Side-chain replacements in a minibinder against a NatK-like domain protein

The target was a sensor histidine kinase NatK-like C-terminal domain-containing protein from Bacilli. Its site combined helices and adjoining loops, with hydrophobic side chains lying among polar and charged ones.

Target sequence: MNKKEYTEVLNNLLDNGIEGLSQSDTVRYTKEILIKYEKKKADLLWEKENYKKSWTDDELKVVLSTAPTEENILLMAKGFKRGTGSIELIYRWASTPQYVIKDRNKDDVNFIKQIKRVAKEIGWRGF

Starting binder sequence, 71 residues: MSGLSRFGKDYEEAAKALIKAILVSLAEQFNLSEETFERARREMEEAFATAPDAKEALRRVLAVRERARRQ

Structure prediction before any mutation:
Amino acid sequence: MNKKEYTEVLNNLLDNGIEGLSQSDTVRYTKEILIKYEKKKADLLWEKENYKKSWTDDELKVVLSTAPTEENILLMAKGFKRGTGSIELIYRWASTPQYVIKDRNKDDVNFIKQIKRVAKEIGWRGF
Amino acid sequence: MSGLSRFGKDYEEAAKALIKAILVSLAEQFNLSEETFERARREMEEAFATAPDAKEALRRVLAVRERARRQ
């Protein structure tokens, strides 16, 4: 399928729409599933040069200053050359109460301590 | 050397992705004027273009974000 044929198929899908959705809601949904598709295929889309490398405080500040939407997670994974799961993990630990971290025996993990310290420094409240 | 292409396509692509994520989040959290948004975008691009390394670029980008947030 060439680009012209692909475009025609996609336009026909959008024009036919999704049951129960307006055209504008159909377009919005389509954007969401494209982002999810890219996230699922992230290992095929860019080189993960920094996979498993430590995070600096400034890198964590960027992540934690950014809303944890699917699109932003994808952009940051691309920008930091890491997997999307690495970005999600930062948000997950930042939002995890300290007593839960302790109950899981994770309160001495340096990476988690770094995340909680940076989150406290910037006033992380979740998005 | 030109702006974001200073260290090749990979650096430019990474910088654009981070700048987009930061600006979108900032605009959602605060009611930025178009002028403030465009100035912040330009300054973040300049940080990646002129900083001696990525670490300093991120420090400068965080400073730009803070200034834009206060406006």

All structures and binding outcomes were computational predictions, and none was measured.

Binder helix 2 lay against target residues including T66, N72, L75, M76, G79 and F80, and its K20 formed a salt bridge with target E71. Helix 4 covered the target surface around V62. Each design was compared with its parent sequence, the best binder up to that point.

Replacing L with S at position 18 and L with V at position 58 gave what looked like a far worse binder in the predictions. In the parent, L18 on helix 2 had rested against target M76, G79 and F80, and L58 on helix 4 against target E59, V62 and F80. The variant had no reliable pose. The shorter side chains probably left this largely hydrophobic patch poorly covered, although their separate effects were unknown.

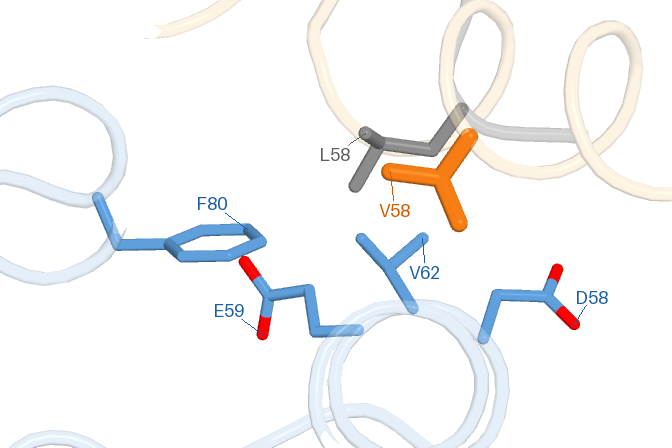
L to V at binder position 58, with the old side chain in gray, the new one in orange and target D58, E59, V62 and F80 in blue. Throughout, dashed lines are the polar contacts of just the one model drawn; the text goes by what most predictions agree on, which may be fewer bonds.

With A to Y at position 21, predicted affinity fell sharply. The alanine, on helix 2, had sat against target L75, whereas the tyrosine design could not be placed with confidence. An aromatic ring was probably too large for the space a methyl group had occupied.

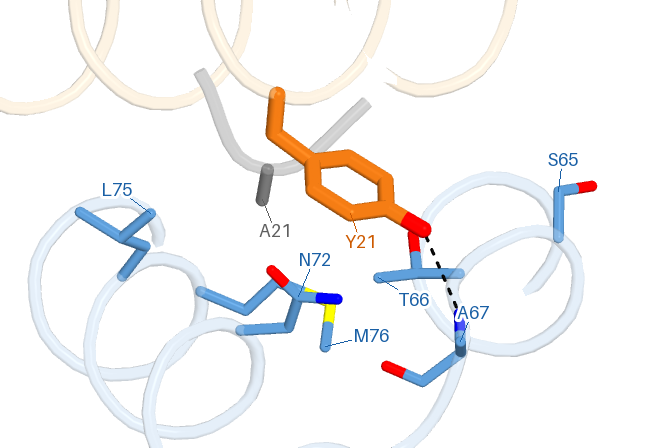
A to Y at binder position 21, with target T66, N72, L75 and M76.

The design with D to I at position 10 was predicted to bind much less tightly than the parent. D10, on helix 2, had only grazed target K81, yet no dependable complex emerged without it. A charge attraction may have been lost, but so slight a contact did not explain the result.

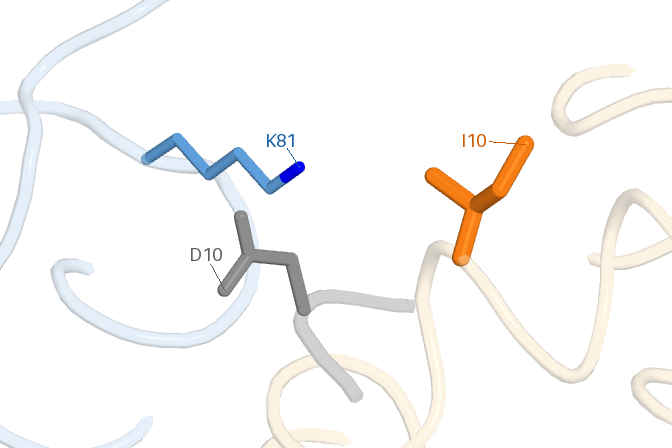
D to I at binder position 10, overlaid on the parent pose beside target K81.

V to Q at position 24 produced what looked like a better binder in the model. The valine on helix 2 had brushed target N72, and glutamine lightly touched target E71, N72 and L75. A longer, neutral amide may have suited this partly polar edge, although no firm new contact accounted for the gain. Q24 was carried forward.

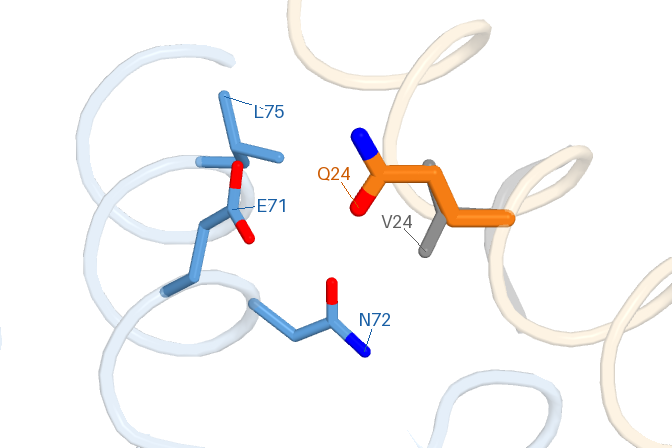
V to Q at binder position 24, with target E71, N72 and L75.

After S to M at position 25, computed affinity was greatly diminished relative to the new parent. S25, on helix 2, had contacted target T66 and F127 and formed hydrogen bonds with target N72 and the A67 backbone. The methionine design lacked a reliable pose, plausibly because a long side chain with no hydroxyl could neither fit there nor bond as serine had.

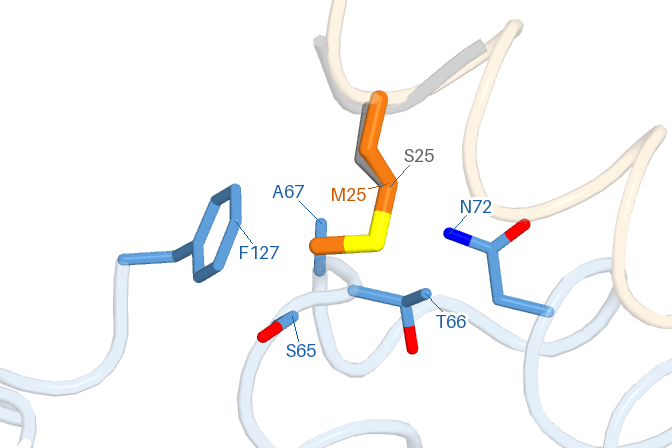
S to M at binder position 25, overlaid on the parent pose with target T66, A67, N72 and F127.

The binder carrying R to P at position 65 was expected to hold the target far less tightly. Binder R65 had leaned on target S65, and no convincing arrangement was found after its replacement. Proline lacks a backbone amide hydrogen, so it may have distorted helix 4 as well as removing that contact.

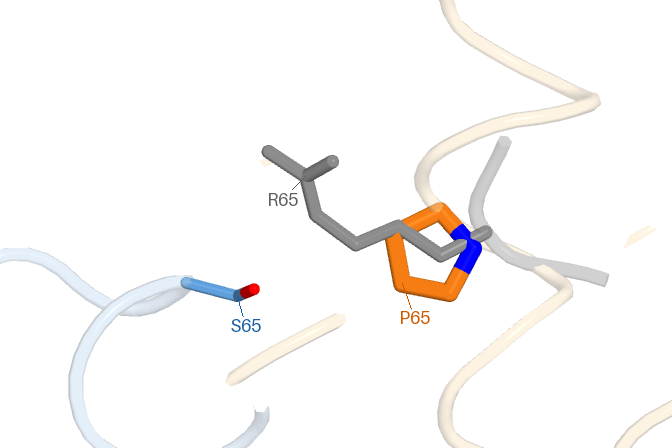
R to P at binder position 65, overlaid on the parent pose beside target S65.

I to F at position 22 appeared in the predictions to make a much poorer binder. The isoleucine on helix 2 had met target V62, while the phenylalanine design had no well-defined placement. Both residues are hydrophobic, which suggested that the broad, rigid ring was a poor fit.

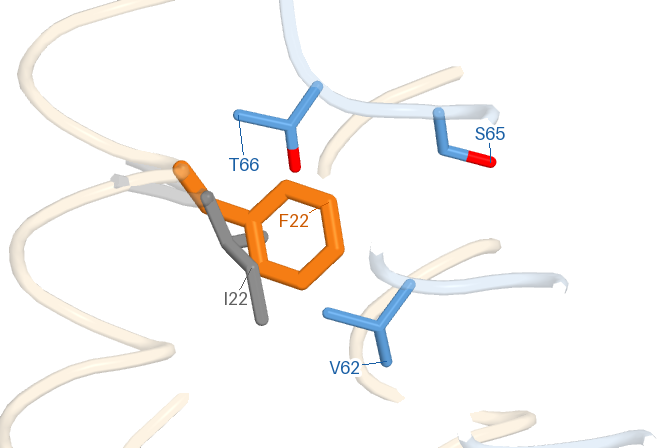
I to F at binder position 22, with target V62, S65 and T66.

For L to F at position 62, modelled affinity dropped far below that of the parent. Binder L62, on helix 4, had nestled among target D58, K61 and V62. The variant yielded no trustworthy complex, perhaps because a flat ring could not follow the surface that leucine had covered.

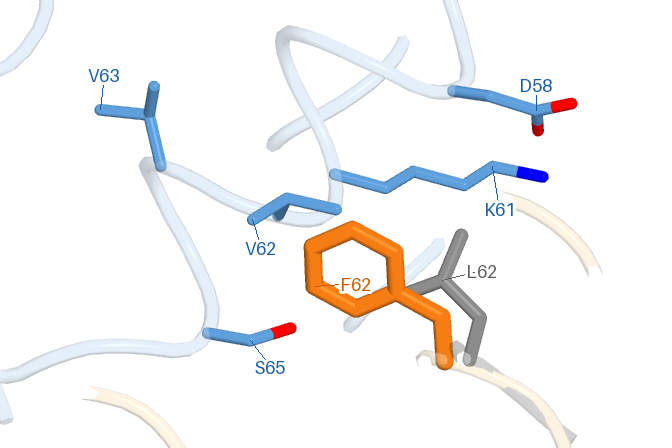
L to F at binder position 62, overlaid on the parent pose with target D58, K61, V62 and S65.

The design with S to D at position 25 was predicted to bind far more weakly. Serine had hydrogen-bonded to target N72 and the A67 backbone, but the aspartate design could not be positioned reliably. Aspartate is larger, charged and normally unable to donate a side-chain hydrogen bond. Together with the methionine result, this suggested a preference for a small hydroxyl side chain.

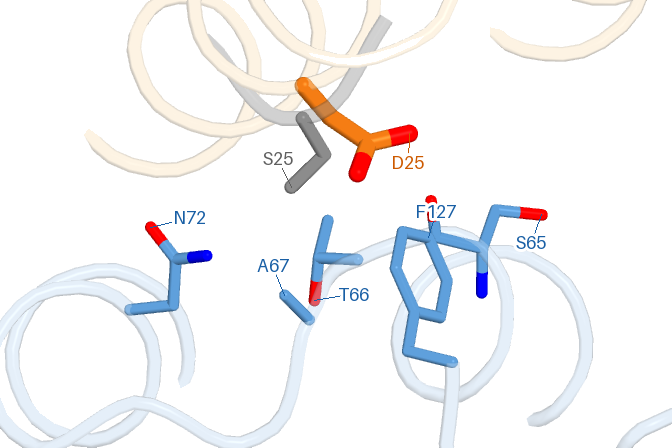
S to D at binder position 25, overlaid on the parent pose with target T66, A67, N72 and F127.

With A to T at position 21, the modelled binder looked far worse than its parent. Alanine had fitted against target L75, whereas threonine left the binding arrangement uncertain. Threonine is much smaller than tyrosine, but it branches next to the backbone and may likewise have crowded this close approach.

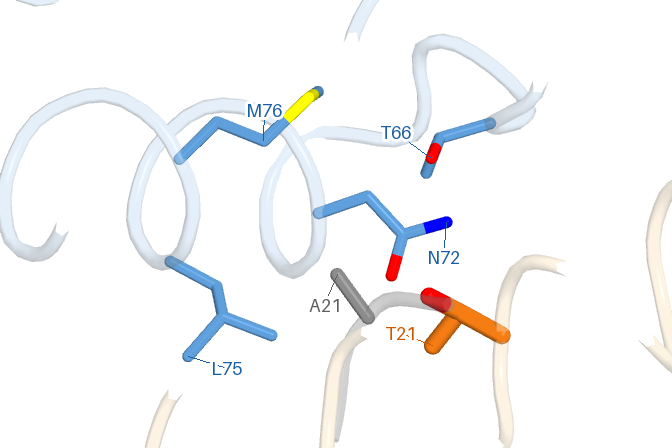
A to T at binder position 21, with target T66, N72, L75 and M76.

Q to R at position 24 greatly reduced predicted affinity. In place of the light glutamine contacts, arginine formed a salt bridge with target E71. However, binder K20 lost its own bridge to E71, and binder S25 lost its hydrogen bond to target N72. Arginine seemed to compete for an occupied partner, costing more than it added.

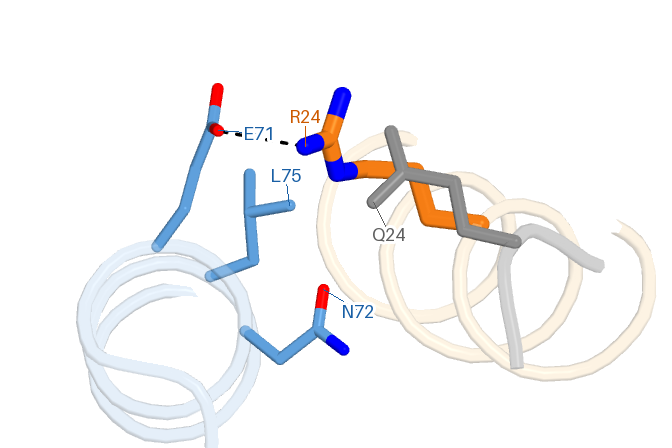
Q to R at binder position 24, with target E71, N72 and L75.

The I to R replacement at position 22 was computed to make binding much less tight. Isoleucine had lain against target V62, and the arginine design had no credible pose. A long, charged side chain was probably hard to accommodate beside that valine, consistent with the size limit suggested by phenylalanine.

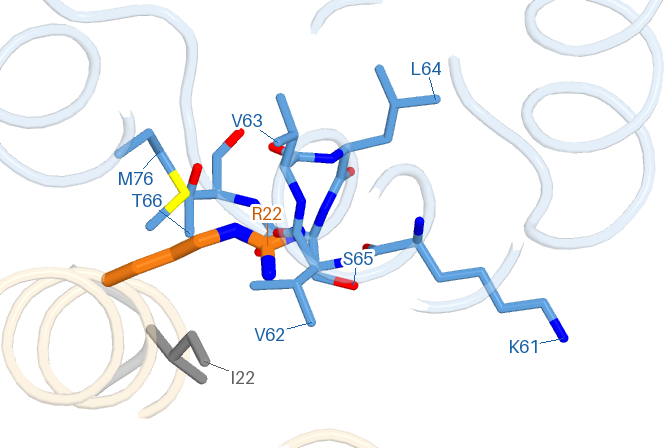
I to R at binder position 22, overlaid on the parent pose with target K61, V62, S65, T66 and M76.

I to Q at position 22 gave a design that looked like a better binder in the predictions. The contact with target V62 gave way to a hydrogen bond with target T66. Binder Q24 gained a hydrogen bond to target N72 as binder S25 lost one, and binder R65 bonded to the target S65 backbone. A flexible, neutral amide apparently reached a polar partner without the bulk of phenylalanine or arginine. This design, carrying Q22 and Q24, became the parent sequence.

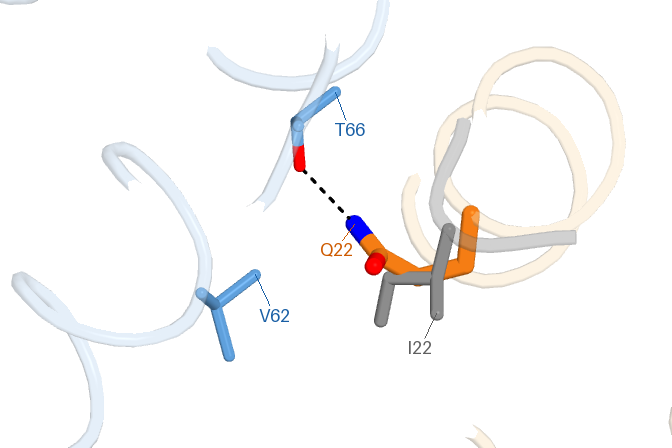
I to Q at binder position 22, with target V62 and T66.

With A to S at position 21 and A to K at position 54, predicted affinity improved. A21 had touched target N72 and L75 in this parent, and serine kept the L75 contact. On helix 4, A54 had lacked a consistent partner, whereas lysine reached the target G79 backbone with a hydrogen bond. Binder E28 also gained a hydrogen bond to target N72. The added bonds may have helped, but neither replacement was tested alone. Both were carried forward.

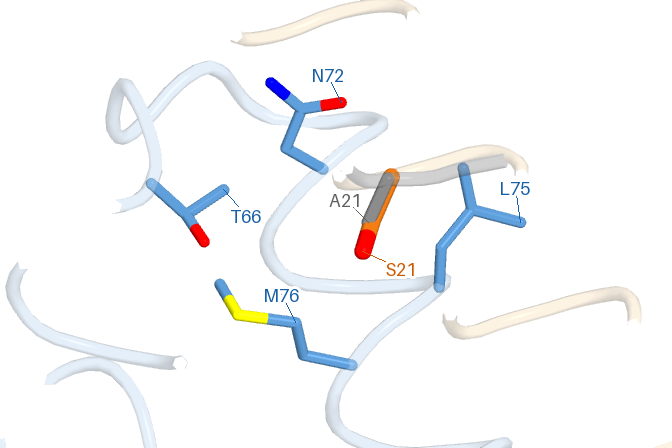
A to S at binder position 21, with target T66, N72, L75 and M76.

The design with Q to Y at position 29 was expected to bind much less tightly than this parent. Glutamine, on helix 2, had contacted target A67 and F127. Tyrosine retained only F127, and the bond between binder E28 and target N72 disappeared. The ring may have unsettled this part of the helix against the target loops.

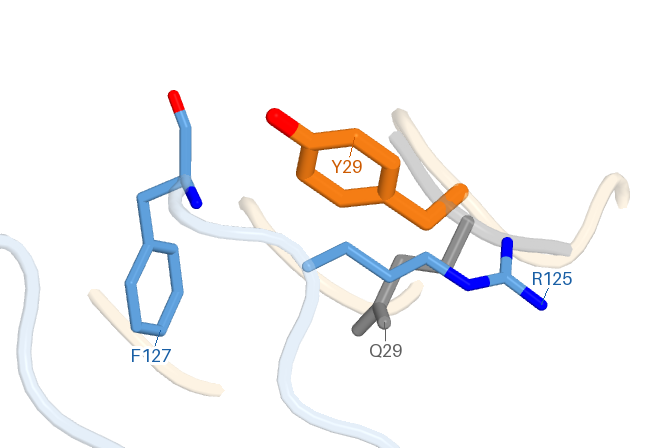
Q to Y at binder position 29, with the parent overlaid on the new pose beside target R125 and F127.

Combining S to V at position 21 with K to L at position 54 gave what looked like a far weaker binder in the model. Valine touched target T66 and M76 as well as L75, while leucine lost the bond to target G79 and found no stable partner. Binder Q22 shifted its hydrogen bond from target T66 to S65, whose backbone also bonded to binder S25 and Q29. Binder L18 lost contact with target M76, and binder Q24 lost its bond to target N72. Branching at position 21 may have displaced helix 2, in keeping with the threonine result, but the two replacements could not be judged separately.

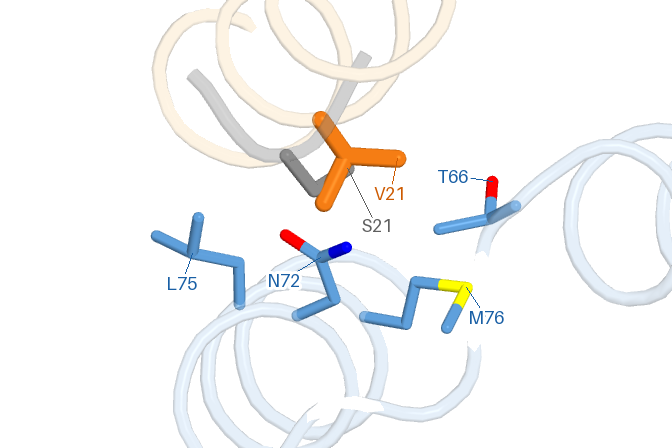
S to V at binder position 21, with target T66, N72, L75 and M76.

The best design overall carried A to S at position 21, I to Q at position 22, V to Q at position 24 and A to K at position 54. It was predicted to bind far better than the starting sequence, and its interface was modelled with confidence.

Final binder sequence: MSGLSRFGKDYEEAAKALIKSQLQSLAEQFNLSEETFERARREMEEAFATAPDKKEALRRVLAVRERARRQ

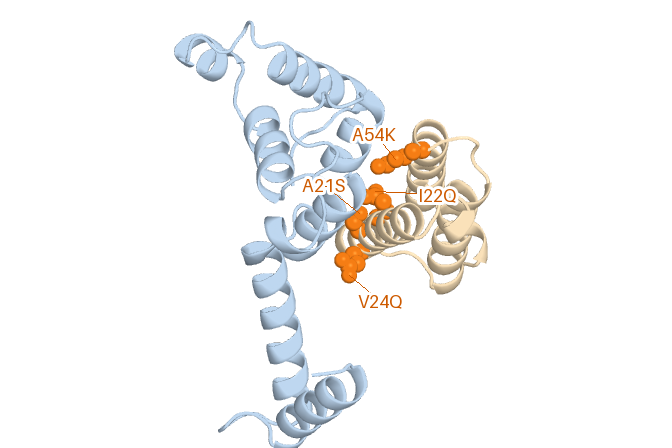
The final complex, with the target in pale blue, the binder in pale orange and side chains that differ from the start as orange spheres.

Overall, the predictions favored aliphatic packing bordered by hydrogen bonds. Binder leucines 18 and 58 covered the patch around target F80, and L62 covered target V62 and its neighbors. Small binder residues suited the close approaches: A14 at target G79, A17 and either serine or alanine at position 21 against target L75, and S25 at target T66 and A67. Glutamine was preferred at binder positions 22, 24 and 29, facing target T66, N72 and F127 respectively. Binder K20 paired with target E71, binder E28 bonded to target N72, and binder K54 and R65 reached the target backbone.

The predictions disfavored aromatic rings at binder positions 21, 22, 29 and 62, branching at 21, arginine at 22 or 24, and methionine or aspartate at 25. They also argued against proline at 65, shortening leucines 18 and 58 together and, for reasons the contacts left unclear, isoleucine at 10.